The target was 3-methylfumaryl-CoA hydratase from Alloalcanivorax marinus.

Target sequence: MPRLPVAVGDTLETRRFEADSVQLFLYNAAIWNPHRIHYDLPYTQQAEGHPQLLIDGPLQGDWLTQMVEEWLDGHGVLTAFAYSNRLAAYLGDVLTGAGQVTECDEQGATLSLTLNNQNDKTTTVATARVRFQARA

Starting binder sequence: MRFVVVRAILRVTKDDDGITTYTIEFLNGPSADVNTRVALLAARRVLVRLEDADSVTLEVDIEVPSDR

Predicted complex (target, then binder):
């Protein structure tokens, strides 16, 4: 958690996220996602017209929840998370996560979050709601 | 191994521009004793089956291993 008090406009530390083929495989196994665009390159290129395997929308969402949990640093919990994928992200992309506090009070905060690719295009937008808690 | 039940609402909503939003809302409020990452993973397993839906709302109970 950033130093108290938390204020609207406070930003989270930015993070870079990359996936390799092993991480992508393991993630899709963990969420039971069988969609061929995450593991079948010929299908993805020929049937779907993408240049490379796609990074899951939910993986991008989960990366952003990691940023929120790191920001909380044990002083709160995630109570809601919503995300939308805006642009395809591909294996080999470098995604930069950013976030800021858009609402807050003594009990919690709302965060606005994005992932941008190496070309500064937004692939994912998200909103998180957190509830503050004392660590001890 | 012990389990905690996390109650959640999962939503898939599509707006007029065709943009889909996926939402997870925890109803009984996770605590420091609940592994939130495991709860999110379980919710993702449900949401991945709903990626083609126009609008769906589900209330689910997720069994999460306790850290203790």
């Amino acid at each position: 958690m950033p130093r108290l008090p938390v204020a609207v406009g406070d930003t989270l530390e930015t993070r870079r996220f990359e996936a390799d083929s092993v991480q992508l495989f393991l993630y899709n196994a963990a969420i039971w996602n069988p969609h061929r665009i995450h593991y079948d390159l010929p299908y993805t290129q020929q049937a779907e017209g993408h240049p490379q395997l796609l990074i899951d929308g939910p993986l991008q969402g989960d990366w952003l929840t990691q940023m929120v949990e790191e920001w909380l640093d044990g002083h709160g919990v995630l109570t809601a998370f919503a995300y939308s994928n805006r642009l395809a992200a591909y294996l080999g992309d470098v995604l930069t996560g950013a976030g800021q506090v858009t609402e807050c009070d003594e009990q919690g905060a709302t965060l606005s979050l994005t992932l941008n690719n190496q070309n500064d295009k937004t692939t994912t937008v998200a909103t998180a709601r957190v509830r503050f808690q004392a660590r001890a | 191994m012990r389990f905690v039940v996390v109650r959640a609402i999962l939503r898939v909503t599509k707006d007029d521009d065709g943009i889909t939003t996926y939402t997870i809302e925890f109803l009984n409020g996770p605590s420091a004793d609940v592994n939130t990452r495991v709860a999110l993973l379980a919710a993702r397993r449900v949401l991945v089956r709903l990626e083609d839906a126009d609008s769906v709302t589900l209330e689910v109970d997720i069994e999460v291993p306790s850290d203790r």

All structures and binding effects described here were computed rather than measured.

## Round 1: position 44

The binder helix mutation p.Arg44Glu improved predicted binding. Arg44 had rested against target Pro58 and formed a salt bridge with target Asp62. Glu44 kept the proline contact and hydrogen-bonded to target Tyr27, which binder Leu41 now also touched. The shorter side chain and new contacts may have outweighed the repulsion expected beside Asp62. This variant became the running best.

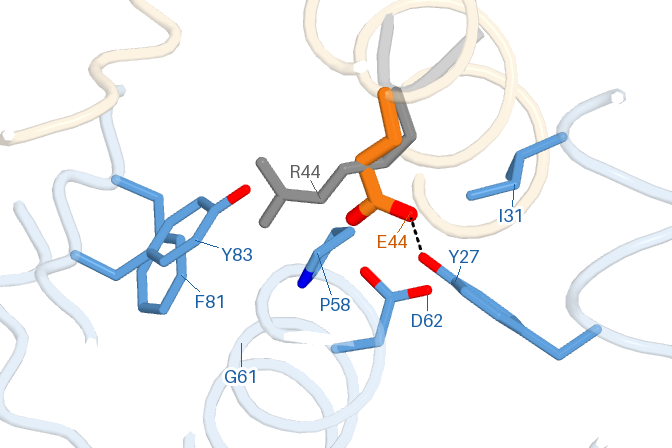
The p.Arg44Glu site, with the old side chain gray, the new one orange, and target residues including Tyr27, Pro58 and Asp62 blue. Only one of the repeated predictions is pictured each time, with dashes for its possible hydrogen bonds; some don't hold up in repeat predictions, and the text doesn't count them.

## Round 2: positions 22, 26 and 37

Together, p.Tyr22Met, p.Phe26Glu and p.Arg37His greatly reduced predicted binding. In the binder's second strand, Tyr22 and Phe26 had paired backbone to backbone with target Tyr83 and Thr79. Arg37, in the binder helix, had hydrogen-bonded to target Thr65 and formed a salt bridge with Glu69. A shorter, mostly neutral histidine would probably lose that bridge, but the variant could not be placed reliably, leaving the cause uncertain.

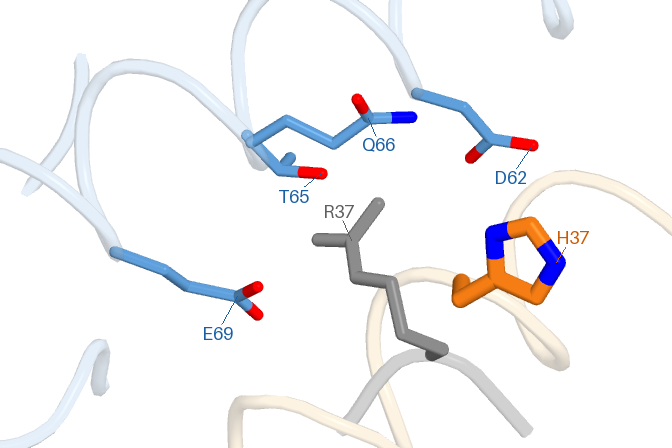
The p.Arg37His site with target Asp62, Thr65, Gln66 and Glu69.

## Round 3: positions 22, 29 and 44

Combining p.Tyr22Asn, p.Gly29Pro and p.Glu44His gave a better predicted binder. Asn22 preserved the strand pairing with target Tyr83. In a binder loop, Pro29 lay against target Val77 and Thr79, where glycine had made no lasting contact. His44 nestled among target Ile31, Pro58 and Tyr83 and hydrogen-bonded to Asp62. Added packing and relief of charge repulsion were both plausible contributors, though no mutation was isolated. All three entered the running best.

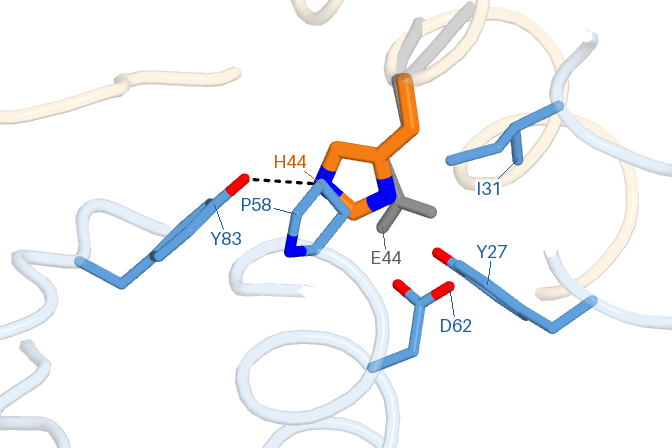
The p.Glu44His site with target Tyr27, Ile31, Pro58, Asp62 and Tyr83.

## Round 4: position 38

Predicted binding was essentially unchanged by p.Val38Ala. Neither side chain at this binder helix position made steady contact with the target, so trimming it apparently cost the interface little. The running best kept Val38.

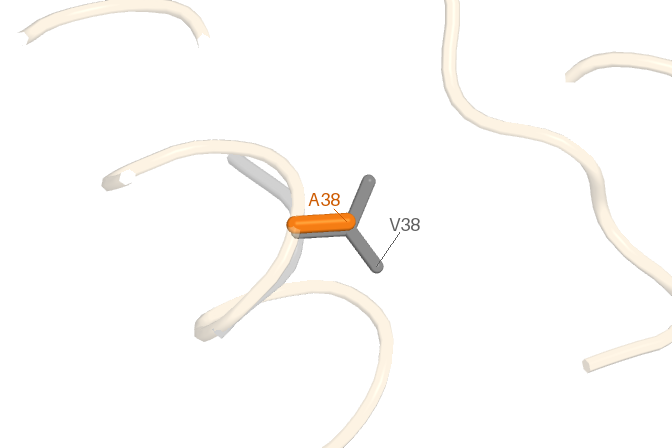
The p.Val38Ala site, with no target residue near enough to draw.

## Round 5: position 29

The loop mutation p.Pro29Val was disfavored by the calculation. Valine still touched target Val77 and gained a backbone hydrogen bond to target Arg131, but lost proline's contact with Thr79. The proline ring may have fitted this target strand better or steadied the loop, and it was retained.

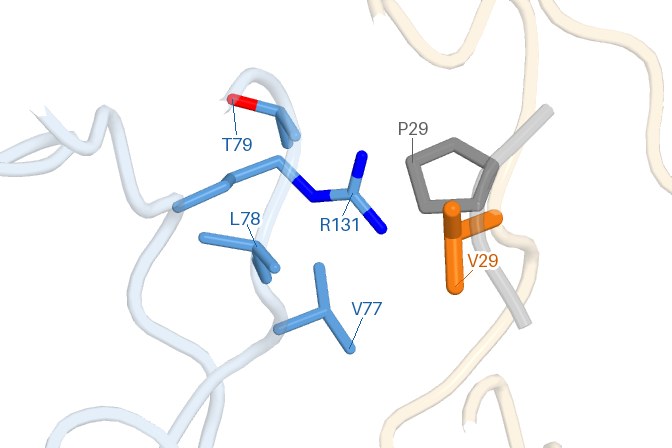
The p.Pro29Val site with target Val77, Leu78, Thr79 and Arg131.

## Round 6: positions 23, 24 and 48

A variant with p.Thr23Trp, p.Ile24Glu and p.Val48Leu was predicted to bind far more weakly and was dropped. On the binder strand, Thr23 had touched target Ala82 and Ile24 had paired with the backbone of target Phe81, while Val48 in the helix had met target Asn33. No dependable arrangement emerged for the new complex. Added bulk and charge in mid-strand may have disrupted the pairing.

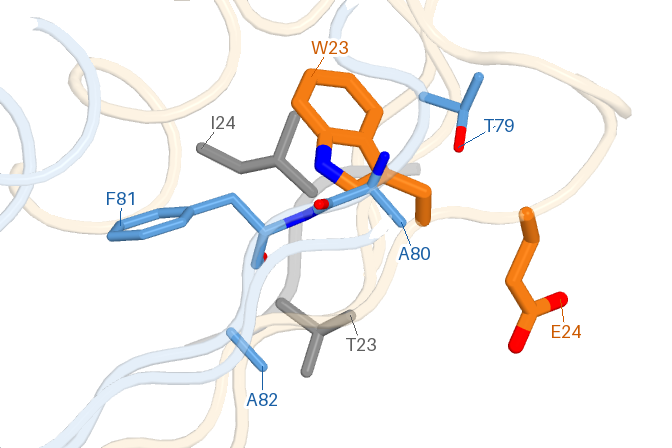
The p.Thr23Trp and p.Ile24Glu sites, overlaid on the earlier pose, with target Thr79 through Ala82.

## Round 7: positions 20, 25 and 33

The calculation strongly disfavored p.Thr20Ser, p.Glu25His and p.Asp33Tyr as a set. On the binder strand, Ser20 kept the backbone hydrogen bond to target Ser84, but His25 only grazed target Thr79 and Ala80, whereas glutamate had rested against Ala80. In the helix, Tyr33 touched target Glu69 without aspartate's like charge, and binder Arg49 lost its hydrogen bond to target Trp32. These modest changes did not explain so large a decline. None was kept.

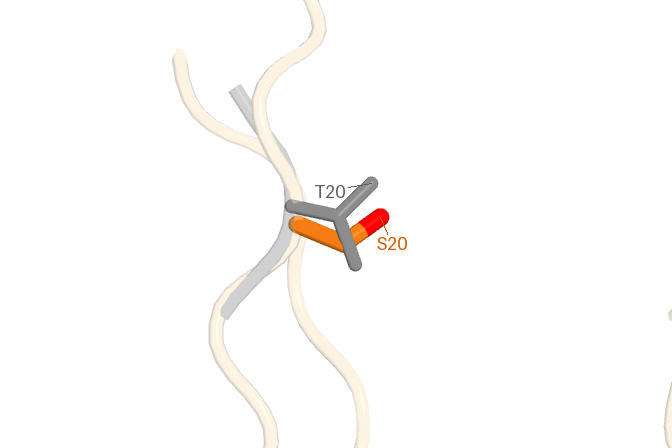
The p.Thr20Ser site, with no target residue close enough to show.

## Round 8: positions 24, 41 and 48

Introducing p.Ile24Met, p.Leu41Glu and p.Val48Tyr produced a much poorer predicted binder, which was discarded. Binder Leu41 had sat against Tyr27 and Ala30 on a target helix, while Ile24 and Val48 had met target Phe81 and Asn33. A carboxylate would probably be costly in leucine's largely nonpolar setting, but the variant's placement was too uncertain to assign blame.

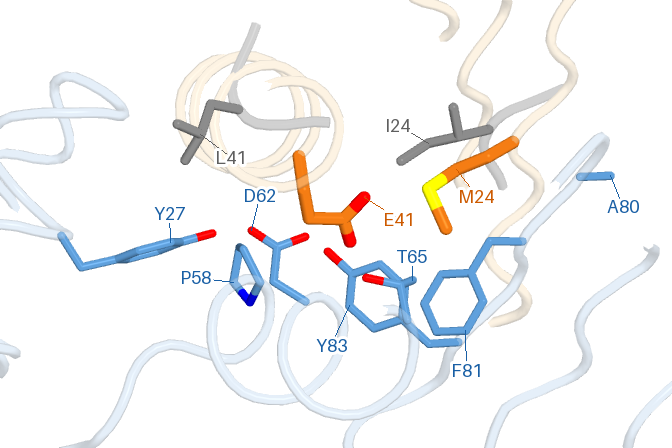
The p.Leu41Glu and p.Ile24Met sites, overlaid on the earlier pose, with target residues including Tyr27, Asp62 and Phe81.

## Round 9: positions 33, 48 and 55

With p.Asp33Arg, p.Val48Gln and p.Ser55Thr, predicted binding stayed about the same. Arg33 replaced a negative charge near target Glu69 and hydrogen-bonded to its backbone. Gln48 added hydrogen bonds to the backbone of target Ile31 and Trp32, while position 55, in the binder's third strand, remained out of contact. Binder His44 lost its contact with target Ile31, perhaps offsetting the gains. The running best stood.

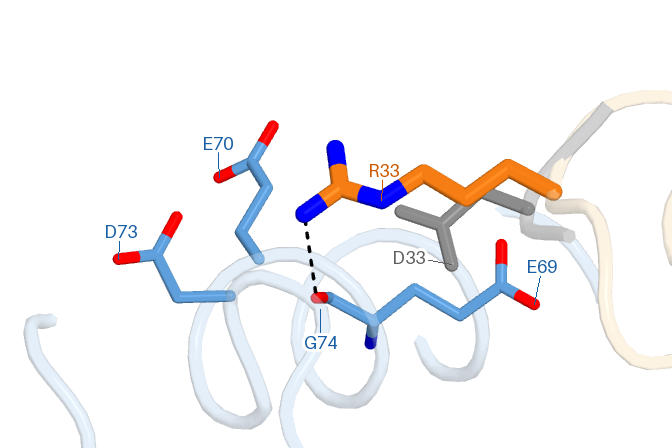
The p.Asp33Arg site with target Glu69, Glu70, Asp73 and Gly74.

## Round 10: position 19

The strand mutation p.Ile19Phe made no appreciable difference to predicted binding. Both side chains leaned on Arg86 in a target loop, suggesting that either hydrophobic shape could serve, although binder Thr21 lost its hydrogen bond to target Ser84. Ile19 stayed.

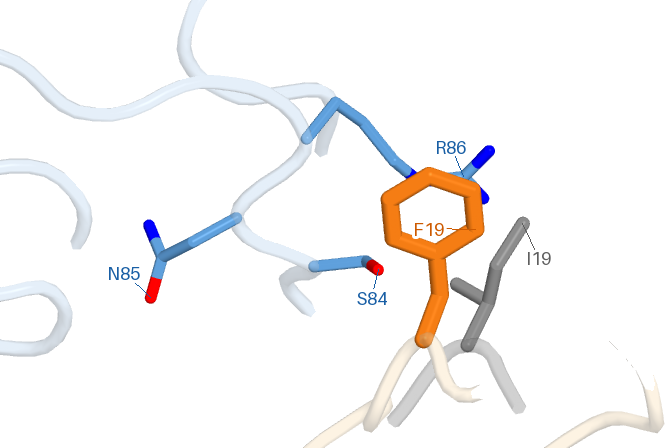
The p.Ile19Phe site with target Ser84, Asn85 and Arg86.

## Round 11: position 36

Predicted binding was reduced by the helix mutation p.Thr36Tyr. Threonine had touched target Glu69, whereas tyrosine lay against target Leu78 and hydrogen-bonded to its backbone. Meanwhile, binder Pro29 and Arg37 lost their packing against target Val77 and Thr65, respectively. The large ring may have unsettled those neighboring contacts. Thr36 was kept.

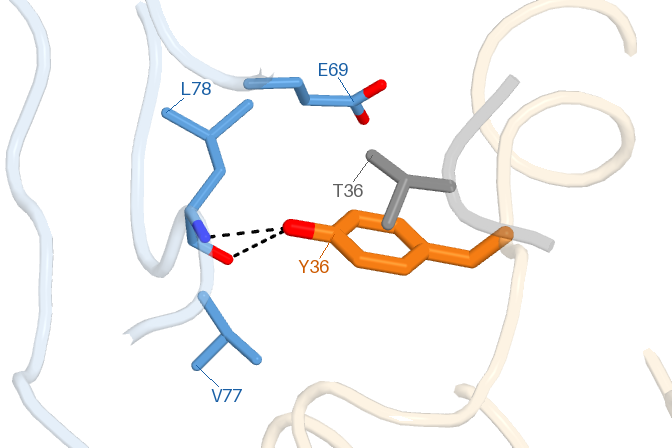
The p.Thr36Tyr site with target Glu69, Val77 and Leu78.

## Round 12: position 49

On its own, p.Arg49Val made a far poorer predicted binder. Arg49 had reached from the binder helix to a target loop, hydrogen-bonding to the Trp32 backbone and touching Pro34. Valine, presumably too short, made no lasting contact. Binder Glu25 and Pro29 also lost contact with target Ala80 and Val77, suggesting a wider loosening. The running best retained Arg49.

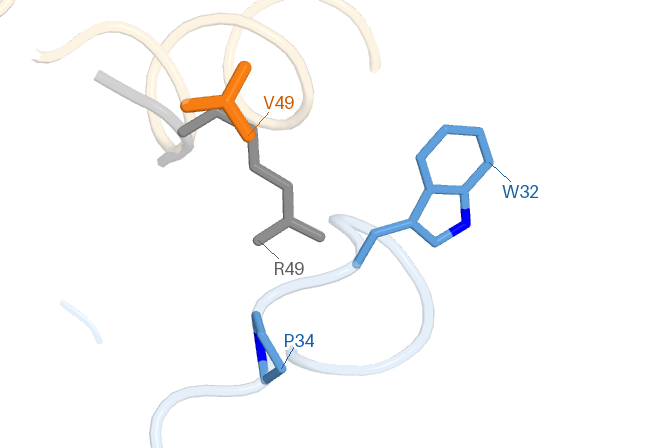
The p.Arg49Val site with target Trp32 and Pro34.

## Round 13: positions 13, 33 and 66

The variant carrying p.Thr13Glu, p.Asp33Arg and p.Ser66Asp was predicted to bind more tightly. Arg33 again replaced a like charge beside target Glu69 and bonded to its backbone. Binder positions 13, in the first strand, and 66, in a loop, had no steady target contact before or after. Arginine plausibly suited this acidic patch, but it had brought no net gain with different partners in round 9, so it could not take sole credit.

Binder Arg49 also lost its hydrogen bond to target Trp32, suggesting that this bond alone did not explain round 12. All three mutations joined the running best.

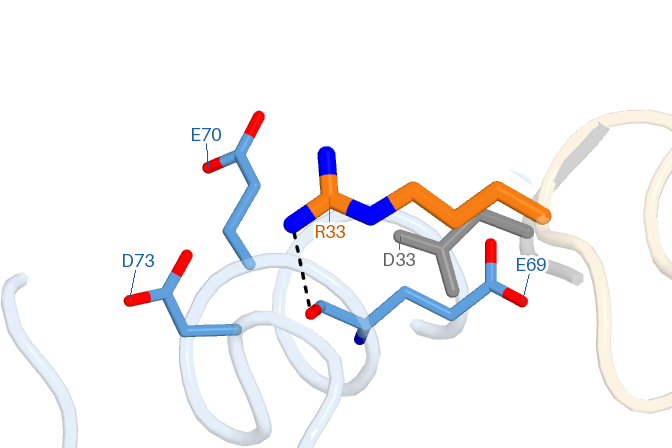
The p.Asp33Arg site with target Glu69, Glu70 and Asp73.

## Round 14: positions 24, 41 and 45

Predicted binding fell sharply with p.Ile24Leu, p.Leu41Phe and p.Arg45Trp. Leu24 preserved the pairing with target Phe81, while Phe41 traded contact with target Tyr27 for Ile31. Trp45 still touched target Ile31 and Trp32 but lacked arginine's hydrogen bond to the Ala30 backbone. Farther away, binder Arg33 lost hold of target Glu69. Two bulky rings may have kept the helix from seating well, and the set was dropped.

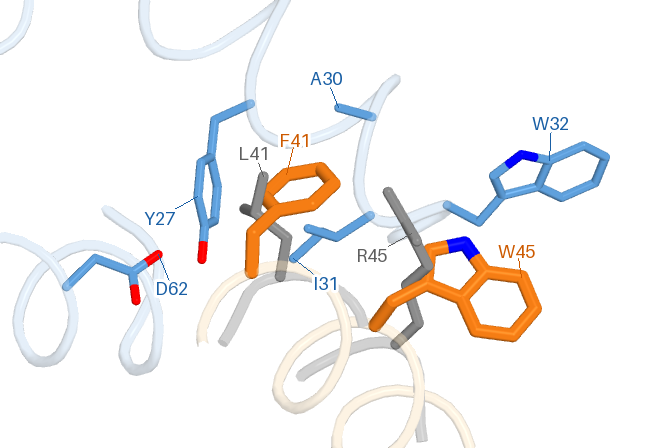
The p.Arg45Trp and p.Leu41Phe sites with target Tyr27, Ala30, Ile31, Trp32 and Asp62.

## Round 15: positions 20, 23 and 25

The strand mutations p.Thr20His, p.Thr23Tyr and p.Glu25His were heavily disfavored by the calculation and were not kept. The original residues had met target Ser84, Ala82 and Ala80, respectively. Three rings might have crowded the paired strands, but the modelled complex was too uncertain to show this.

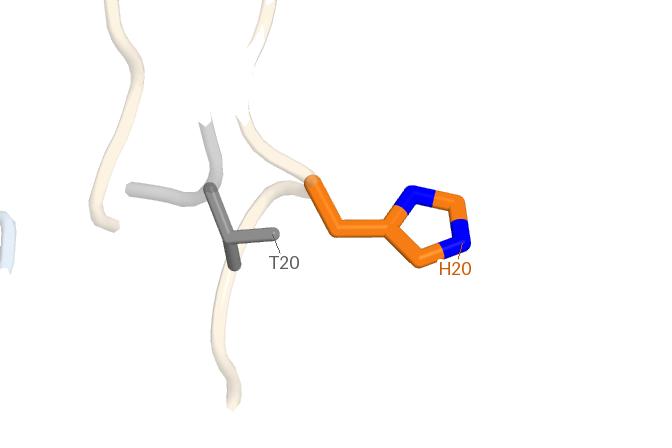
The p.Thr20His site, with no target residue within drawing distance.

## Round 16: positions 20, 26 and 37

Much weaker binding was predicted for p.Thr20Glu, p.Phe26Gln and p.Arg37Leu together. Glu20 and Gln26 kept their backbone hydrogen bonds, but phenylalanine's contact with target Leu78 disappeared. Leu37 made none of arginine's bonds to target Asp62, Thr65 and Glu69. The binder shifted, and its Pro29 left target Val77 and Thr79. As in round 2, positions 26 and 37 changed together, so their roles could not be separated. The running best was retained.

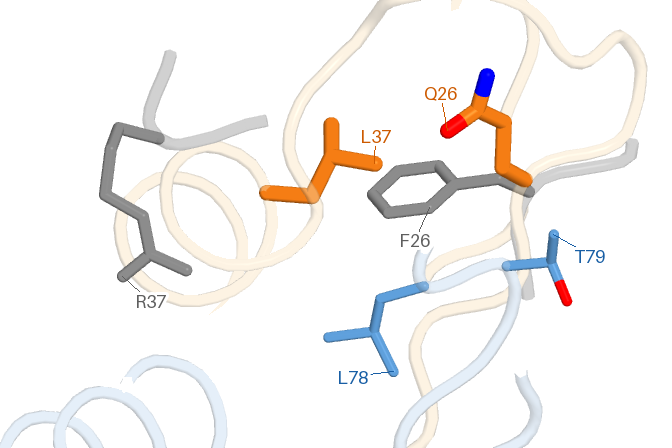
The p.Arg37Leu and p.Phe26Gln sites, with the old binder overlaid on the new pose, beside target Leu78 and Thr79.

## The overall best design

The round 13 design was the overall best and a far better predicted binder than the start. It carried p.Thr13Glu, p.Tyr22Asn, p.Gly29Pro, p.Asp33Arg, p.Arg44His and p.Ser66Asp, and its interface was modelled with confidence.

Final binder sequence: MRFVVVRAILRVEKDDDGITTNTIEFLNPPSARVNTRVALLAAHRVLVRLEDADSVTLEVDIEVPDDR

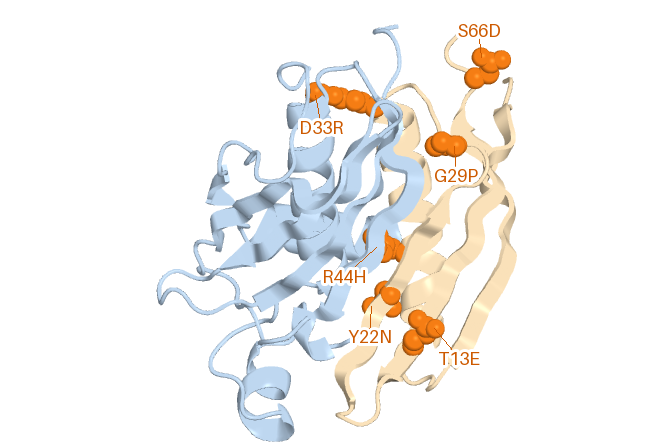
The final complex, with the target pale blue, the binder pale orange and side chains that differ from the start as orange spheres.

## What the predictions favored

The predictions favored a binder strand, positions 19 to 26, running along target Arg86 to Leu78 and held largely by backbone hydrogen bonds. Position 19 accepted isoleucine or phenylalanine, and proline outperformed valine at loop position 29. Combinations that put rings at 23 or 25, or replaced Ile24 or Phe26, were strongly disfavored, although none of those mutations was tested alone.

On the binder helix, the favored pattern set Arg33, Arg37 and a compact Thr36 near target Glu69, with leucines at 40 and 41 for nonpolar packing. Position 44 appeared to suit a polar side chain shorter than arginine, with histidine offering both packing and a hydrogen bond to target Asp62. Long arginines remained at 45 and 49, toward the target's Trp32 loop. The clearest things to avoid were valine at 49 or 29 and tyrosine at 36, while an acid at 41 and aromatic rings at 41 and 45 were disfavored within combinations.